# Fitting a nanobody to a Hymenobacter CHAP domain

The site on this CHAP domain-containing protein from Hymenobacter mixes aromatic and aliphatic side chains with charged ones, spread over helices, strands and loops. A binder has to cover the greasy surface without depriving nearby polar groups of partners.

Target sequence: MTETGFNRGPKIKVYLASSGNVEGQPWCGAFVCWCLKVLGLKVPAGAGAAANWFPPERVIYRRGGAMKRKPKTGDCVGFIYGSRIGHVGFVDRWTDDFAITVEGNTGSGHGITREGDGVHKMRRLASQISLVSCWIPR

Starting nanobody (VHH): QVQLQESGGGLVQAGGSLRLSCAASGTISNIFFTGWYRQAPGKEREFVATIFSSGGIYYADSVKGRFTISRDNAKNTVYLQMNSLKPEDTAVYYCAVLVIDDDFYAYWGQGTQVTVSS

Structure prediction before any mutation:
């Protein structure tokens, strides 16, 4: 849910439908689902929920923990809000200090925005990224 | 705002090769990825290959090892080299770009016919 109270719009509705969700629901997971489905790739059950993108067997990186391999373009990046994974996006580029991500249901990172309203490339410090999972086969 | 023009299709015998081109013009900043898709008569459009602006490359299982996607940034052109062609590869091939600019936009070309004769 955005601060405006709207997770609505023709494109947002398409993303939500791809994951079996409806207009008005948060759509960051639905956006990722839509993108992977366009690529013909597997998605998790309940792909509208950010947490379902991070089953333990798919996790390749955890902040402060093991790194099975360096994250790369197309991996899913997750963010823990309080006690749960509350947001998911894509890795565009990964470095030791930060990542460039592509995220739906997020702000541009400028001005006073409290709630995501679109799809944006974001610069995320390593300390902001909680975990990464792999859904694109090699 | 983005216009895509496919070329390089045609008739080829099984085992042959073709190289498709997807030339982009217009406002082409903020492309996230460029992909190739195909649609055979009476079938749904299916994914073939993609190249991310950051360099990641992915293929459908049915074309791995036979098709190669590449990009020439100077010409704003993405290529699909198709080798060891089979009659099953017969389809209209489309390119698409996904652009990220405050929102998500997909732009599609008009398609180019590939026909592989046995």
């Amino acid at each position: 849910m955005t601060e405006t109270g709207f997770n609505r719009g023709p494109k947002i509705k398409v993303y939500l439908a791809s994951s079996g969700n409806v207009e008005g629901q948060p759509w960051c997971g639905a956006f990722v689902c839509w993108c992977l489905k366009v690529l013909g790739l597997k998605v998790p059950a309940g792909a509208g929920a950010a947490a379902n993108w991070f089953p333990p067997e798919r996790v390749i990186y955890r902040r402060g923990g093991a790194m099975k391999r360096k994250p790369k373009t197309g991996d899913c990046v997750g963010f823990i809000y309080g006690s749960r994974i509350g947001h998911v996006g894509f890795v565009d580029r990964w470095t030791d200090d930060f990542a460039i991500t592509v995220e739906g249901n997020t702000g541009s990172g400028h001005g006073i925005t409290r709630e995501g309203d679109g799809v944006h490339k974001m610069r995320r410090l390593a300390s902001q990224i909680s975990l990464v999972s792999c859904w694109i086969p090699r | 705002q983005v216009q895509l023009q496919e070329s390089g299709g045609g008739l080829v015998q099984a085992g042959g090769s073709l190289r498709l081109s997807c030339a982009a013009s217009g406002t082409i900043s903020n492309i996230f990825f460029t992909g190739w898709y195909r649609q055979a008569p009476g079938k749904e459009r299916e994914f073939v290959a993609t190249i991310f602006s950051s360099g990641g490359i992915y293929y459908a299982d049915s074309v791995k090892g036979r098709f190669t996607i590449s990009r020439d940034n100077a010409k704003n052109t993405v290529y699909l080299q198709m080798n060891s062609l089979k009659p099953e590869d017969t389809a209209v091939y489309y390119c698409a770009v996904l652009v990220i600019d405050d929102d998500f936009y997909a732009y599609w070309g008009q398609g180019t016919q590939v026909t592989v004769s046995s």

Both chains are numbered sequentially, so nanobody positions follow no antibody scheme. All structures and outcomes here come from computational prediction, and none has been measured. Each trial is compared with the parent, the best design up to that point.

## 1. D102S

The change D102S in CDR3 is predicted to be neutral. The binder's aspartate forms a backbone hydrogen bond with target V119, while serine forms one with target M1 instead. Binder L98 gains contact with target W34, and binder I100 loses target V119. These exchanges may cancel out, and the starting design remains the parent.

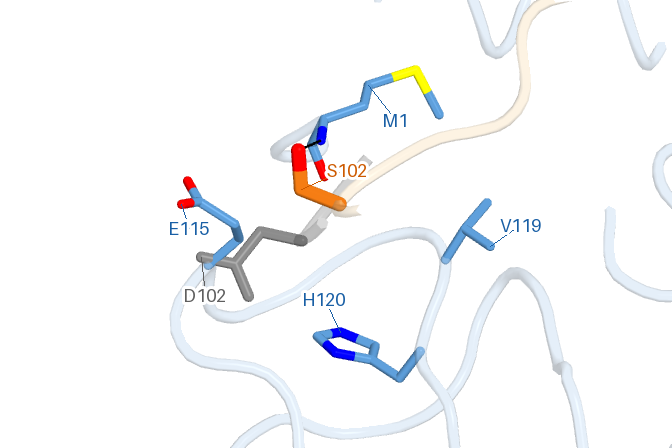
D102S near target M1, V119 and H120, with the old side chain gray, the new one orange and target residues blue. Only one of the repeated predictions is pictured each time, with dashes for its possible hydrogen bonds; the text counts only contacts that most of the models share.

## 2. T50F

T50F, in CDR2, scores level with the parent. Threonine rests against target L39, and the larger ring also reaches target L41 and I136. Meanwhile, binder framework residues Y37 and F47 lose their packing against target V38 and L39, respectively, and find other contacts. The bulk seems to redistribute packing without improving it, and it is not kept.

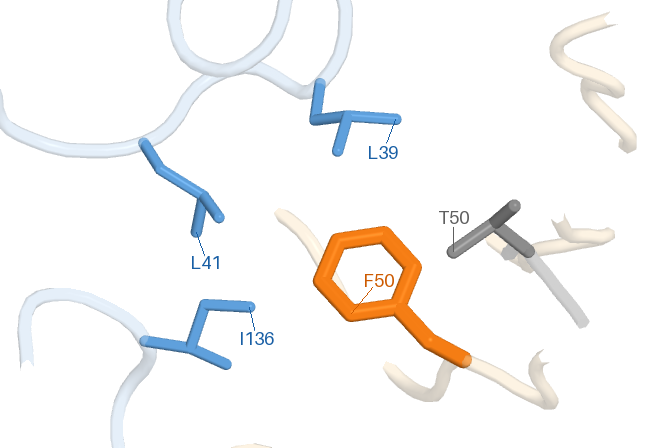
T50F with target L39, L41 and I136.

## 3. D103G+F104Y+Y105S

The combined CDR3 change D103G+F104Y+Y105S has a neutral predicted effect. Binder F104 lies among target Y15, F31, W34 and V119, whereas Y104 packs only against target K11. G103 and S105 merely graze the target. New contacts elsewhere, including binder L98 with target W34, may compensate, but the individual effects cannot be separated. The parent stays.

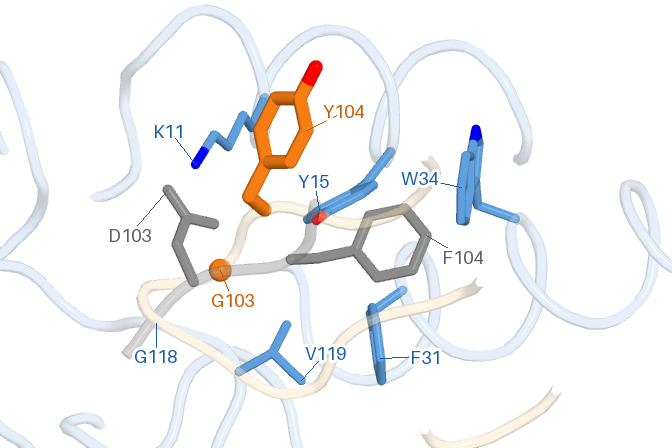
F104Y and D103G with target K11, Y15, F31, W34 and V119.

## 4. F33W

With F33W in CDR1, the design scores about the same as the parent. Either ring lies against target L39, although binder T50 now loses that leucine and binder F47 picks up target L41. The larger ring finds no additional partner, which may be why it brings no advantage. F33 is retained.

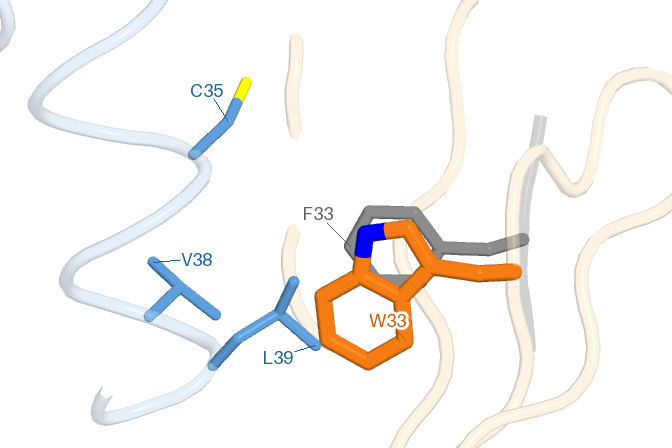
F33W beside target C35, V38 and L39.

## 5. F52Y

F52Y is predicted to be deleterious. In the parent, this CDR2 phenylalanine packs against target T73. The tyrosine variant cannot be placed reliably on the target, so no contacts can show why the added hydroxyl is unfavorable. The change is dropped.

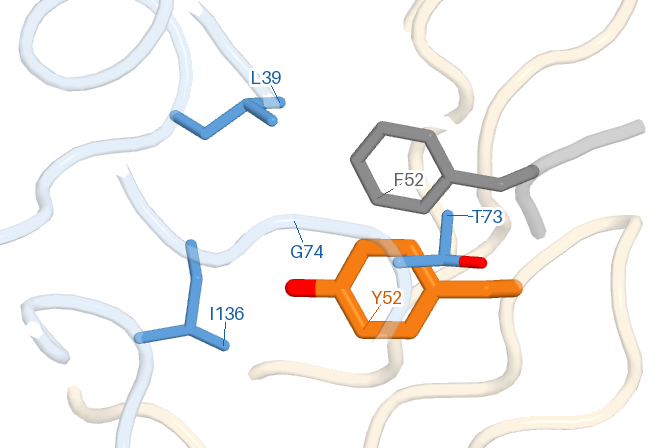
F52Y with target L39, T73, G74 and I136.

## 6. F52W

At the same position, F52W is predicted to be neutral. Its placement is also uncertain, leaving it unclear whether tryptophan preserves the contact with target T73. Since this ring is larger than tyrosine, size alone is unlikely to explain the previous result. F52 stays.

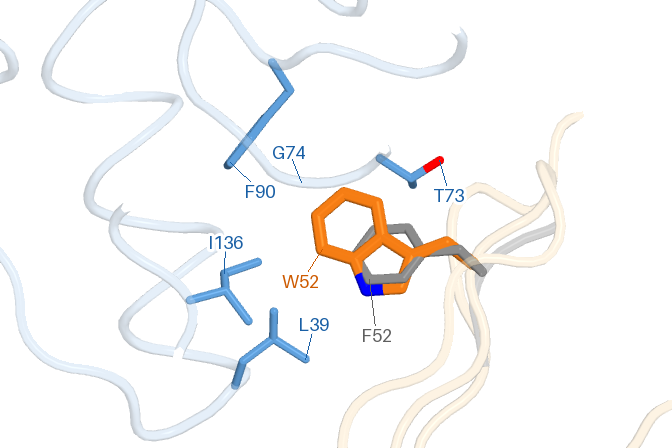
F52W with target L39, T73, G74, F90 and I136.

## 7. F33G+S54G+F104Y

F33G+S54G+F104Y, spanning all three CDRs, scores on a par with the parent. The glycines give up most of the contact with target L39 and the serine's hydrogen bonds to target T73 and D92. In a shifted pose, binder Y104 keeps the hydrophobic neighbors of F104 and adds a hydrogen bond to target Y15. Gains may balance losses, and none of these changes is carried forward.

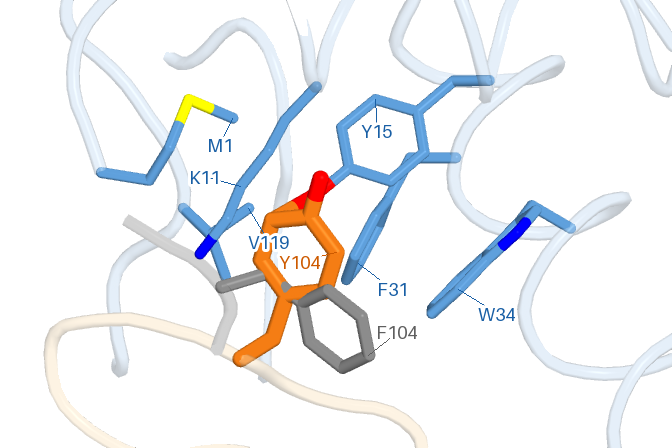
F104Y among target K11, Y15, F31, W34 and V119.

## 8. A106M

The predicted effect of A106M in CDR3 is positive. Alanine makes no consistent contact, while methionine packs against target V38 and forms a backbone hydrogen bond with target F6. The pose shifts, bringing binder Y58 against target L41 and P137, and binder F52 against target I136.

A long, flexible, nonpolar side chain suits the greasy helix surface around target V38, though the benefit may also come from the binder's new seating. This design becomes the parent.

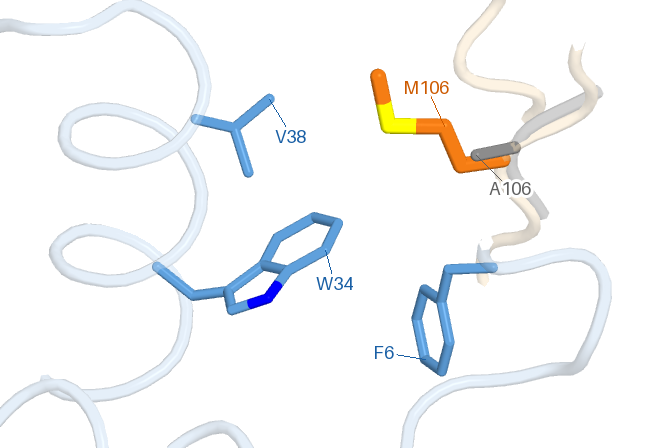
A106M with target F6, W34 and V38.

## 9. F33L+Y58P+I100Y

F33L+Y58P+I100Y scores far below the new parent. There, binder F33 covers target L39, binder Y58 covers target L41, I136 and P137, and binder I100 meets target V102, V119 and H120. The variant has no dependable pose. Proline removes a broad ring and restricts the backbone, but with all three patches altered, no single change can be blamed. The set is discarded.

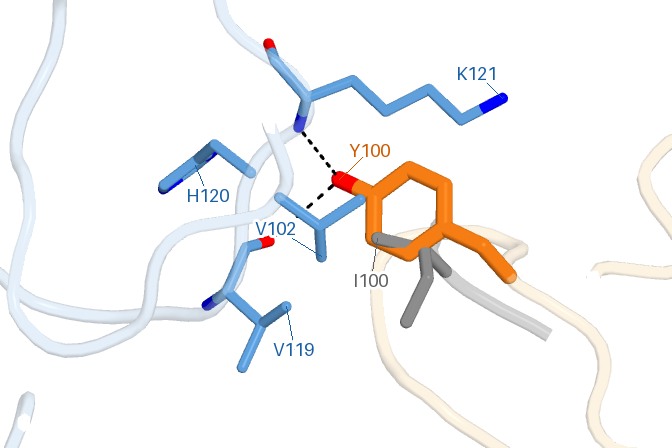
I100Y with target V102, V119, H120 and K121.

## 10. I57Y

I57Y in CDR2 leaves the prediction essentially unchanged. Isoleucine only brushes target R138, and tyrosine has no lasting contact at all. The position appears too peripheral for a ring to help, so I57 stays.

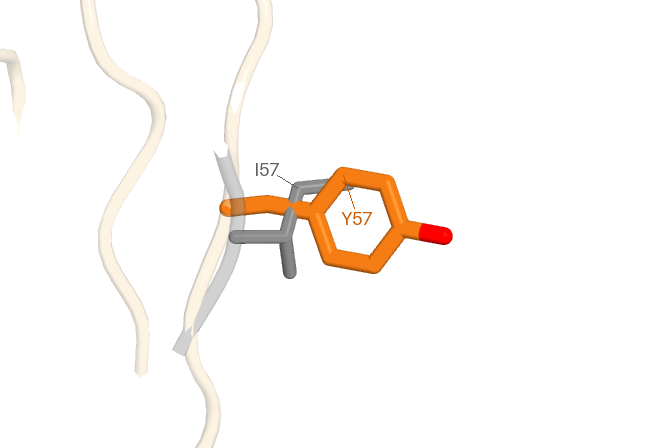
I57Y, with no target residue close enough to be drawn.

## 11. F33L

On its own, F33L is predicted to be deleterious. Leucine still packs against target L39, but the pose shifts. The contacts do not explain the loss, and a simple need for a ring is doubtful, since glycine was tolerated alongside other changes in the earlier parent. F33 is kept.

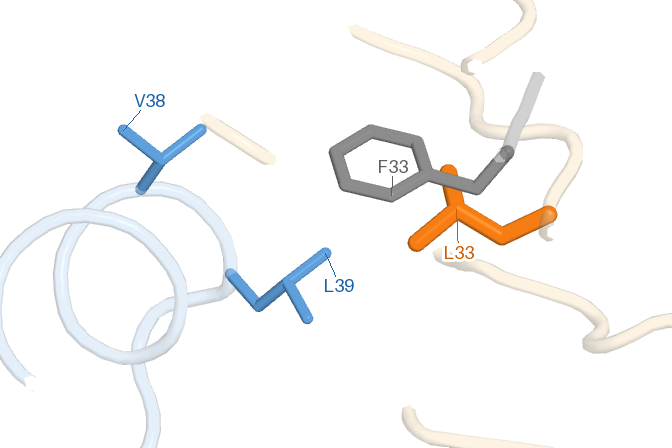
F33L next to target V38 and L39.

## 12. F32Y

F32Y, in CDR1, has a negative predicted effect. Phenylalanine lies against target strand residues F90, D92 and V102. Tyrosine keeps the latter two but loses F90 as the pose shifts, and binder F52 leaves target I136. The hydroxyl may be awkward to accommodate here, displacing the ring from its aromatic partner. The parent is unchanged.

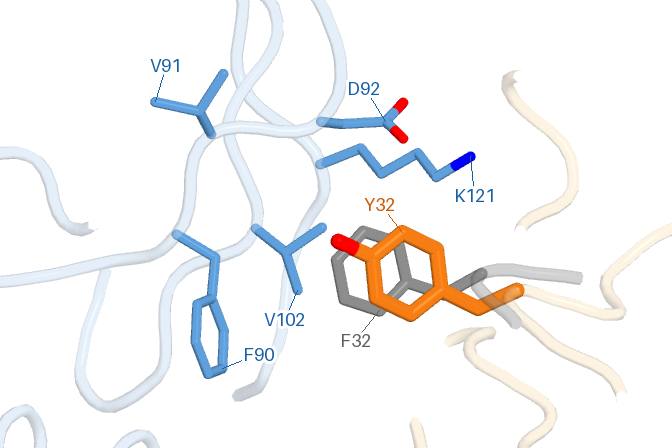
F32Y with target F90, D92 and V102.

## 13. F104L

F104L is predicted to be neutral. Like phenylalanine, leucine sits among target Y15, F31, W34 and V119. In a shifted pose it loses target P10 and gains a backbone hydrogen bond to target K11. This patch seems to accept an aliphatic side chain as readily as a ring, but without a gain the parent keeps F104.

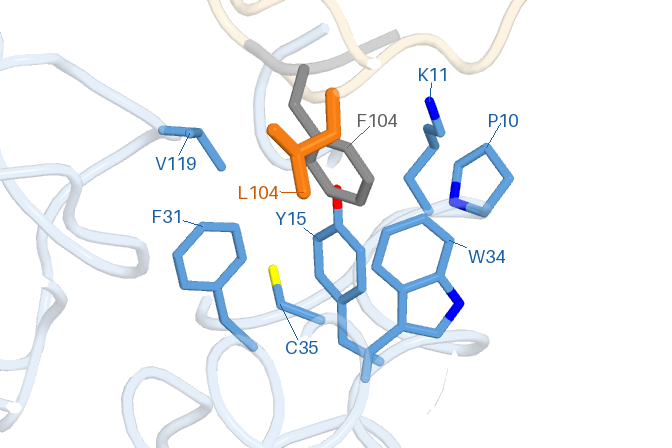
F104L among target P10, K11, Y15, F31, W34 and V119.

## 14. F32W+I100L+D101S

Together, F32W+I100L+D101S are predicted to be beneficial. Binder W32 preserves packing against target F90 and V102 and adds a hydrogen bond to target D92. Binder L100 keeps target V102 and V119 while exchanging H120 for K121. Binder S101 grazes target V119, where aspartate had no stable contact.

Tryptophan offers both a broad nonpolar face and an NH donor, a plausible match for a greasy patch bordered by a carboxylate. This trial cannot assign the credit, however, and all three changes enter the parent.

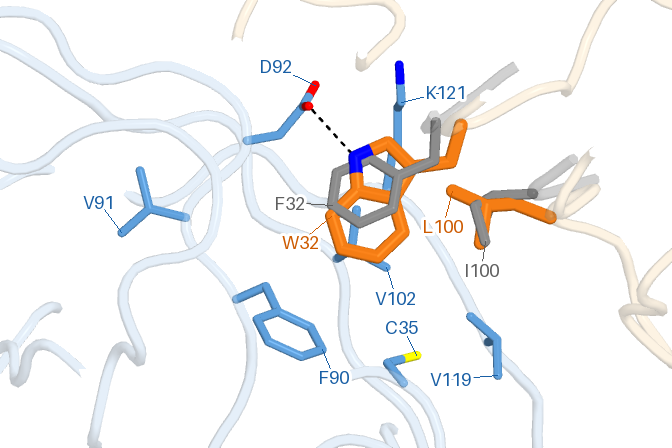
F32W and I100L with target F90, D92, V102, V119 and K121.

## 15. W32D

W32D is predicted to be strongly deleterious. The packing against target F90 and V102 and the hydrogen bond to target D92 all disappear. The binder adopts a different pose, with its aspartate just skimming target R138. Removing the ring and introducing a negative charge near target D92 probably both disfavor the old arrangement. W32 is retained.

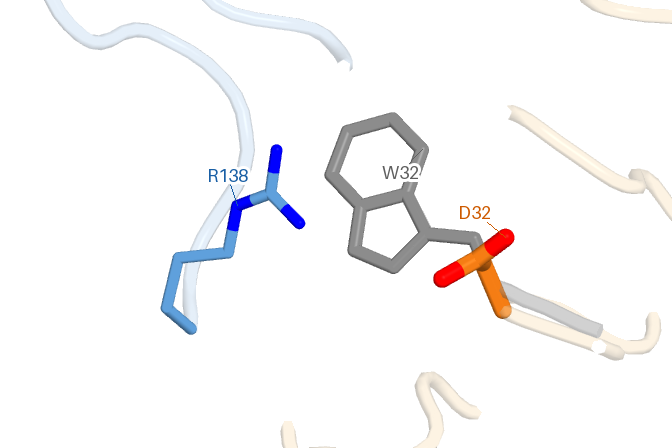
W32D near target R138, with the old binder laid onto the new pose.

## 16. D102G

D102G scores above the parent. The binder's aspartate, which in this parent forms a salt bridge with target R114, gives way to a glycine whose backbone hydrogen-bonds to that of target V119. As the pose shifts, binder D103 forms a salt bridge with target K13, and binder F104 trades target Y15 for I12 and K13.

Serine was neutral here in the starting design, and aspartate made the same V119 bond there. Glycine's flexibility may therefore help this particular version of the loop settle. The change is carried forward.

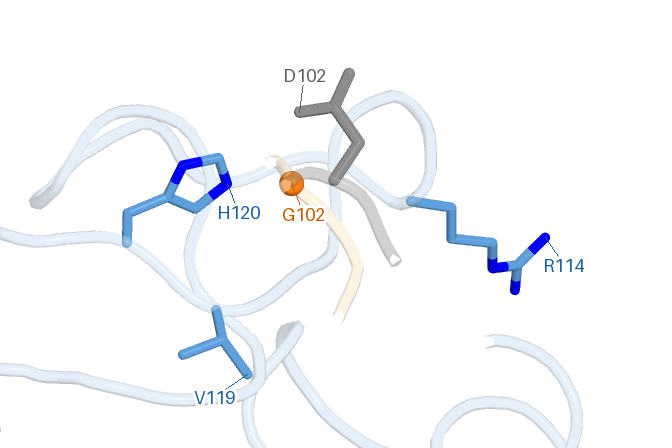
D102G with target R114, V119 and H120.

## 17. W32F+G102D+D103N

The predicted effect of W32F+G102D+D103N is strongly negative. Binder F32 still covers target F90 and V102 but cannot hydrogen-bond to target D92. Binder D102 loses the backbone link to target V119, and binder N103 replaces the salt bridge to target K13 with a backbone hydrogen bond to target K11. The pose shifts, and binder F104 leaves target I12 and K13. The lost polar contacts plausibly matter, though their shares are unknown. The parent stands.

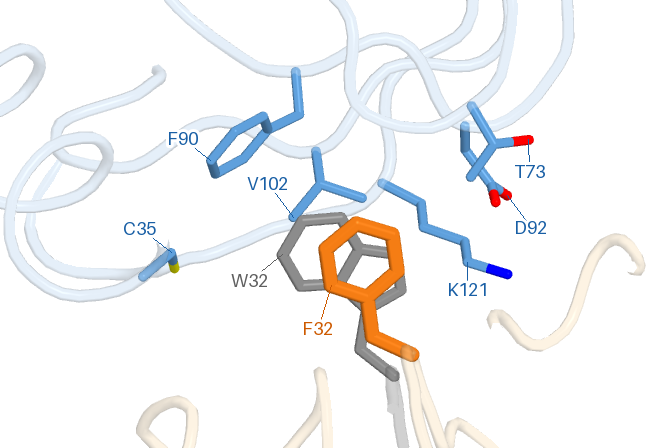
W32F with target T73, F90, D92 and V102.

## 18. Y105T

Y105T in CDR3 scores far below the parent. Tyrosine lies along target R8, G9 and P10, whereas threonine instead hydrogen-bonds to target K11. The pose shifts, and binder Y58 loses target L41 and P137 while binder L100 loses target V119. Serine was tolerated here in trial 3, with other changes and a parent whose tyrosine met target K11. The ring thus seems to matter in the current seating, and it stays.

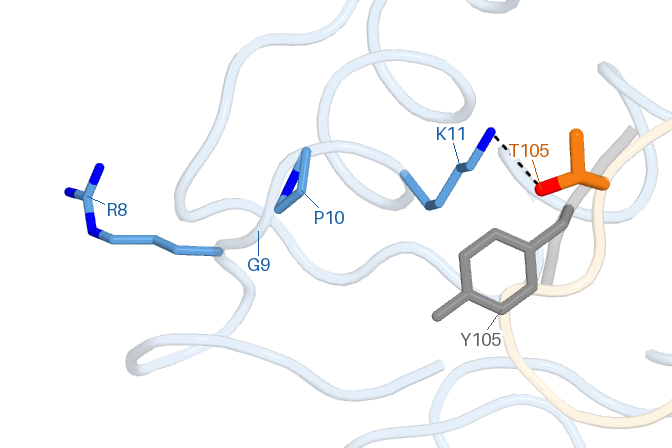
Y105T with target R8, G9, P10 and K11.

## The final design

The best design comes from trial 16 and carries F32W+I100L+D101S+D102G+A106M. It scores far above the start, and its interface is predicted with confidence.

Final sequence: QVQLQESGGGLVQAGGSLRLSCAASGTISNIWFTGWYRQAPGKEREFVATIFSSGGIYYADSVKGRFTISRDNAKNTVYLQMNSLKPEDTAVYYCAVLVLSGDFYMYWGQGTQVTVSS

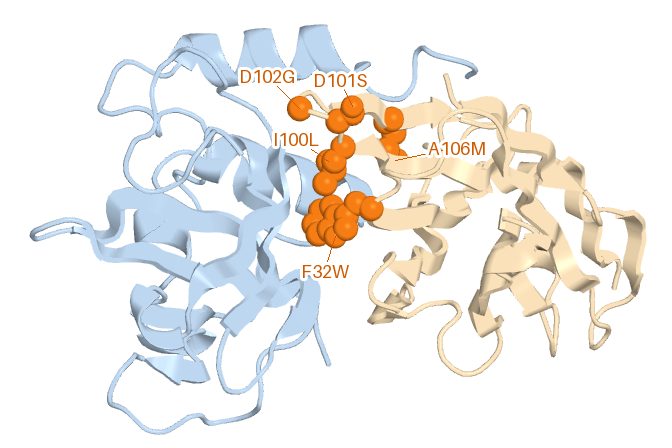
The final complex, with the target pale blue, the binder pale orange and side chains that differ from the start as orange spheres.

## What the target wants

The predictions favor broad hydrophobic coverage with well-placed polar contacts. On the target's strands, binder W32 covers F90 and V102 and hydrogen-bonds to D92, while the aliphatic binder L100 covers V102 and V119.

On the helices, binder position 104 suits a large hydrophobic residue against target F31 and W34, and leucine matched phenylalanine when tried. Methionine is favored over alanine at binder 106, ending up against target W34 alongside binder L98. Binder F33, Y37, F47 and T50 cover target V38 and L39. Binder F52 and S54 meet target T73, and binder Y58 lies over target L41, I136 and P137.

In the final CDR3, the predictions favor glycine at 102, with its backbone paired to target V119, and tyrosine at 105 along target R8 to P10. Binder D103 complements target K13, though its contribution was never isolated.

Changes to avoid in the binder are aspartate or tyrosine at 32, leucine at 33, tyrosine at 52 and threonine at 105. Extra bulk at 33, 50 or 57 brings no predicted gain.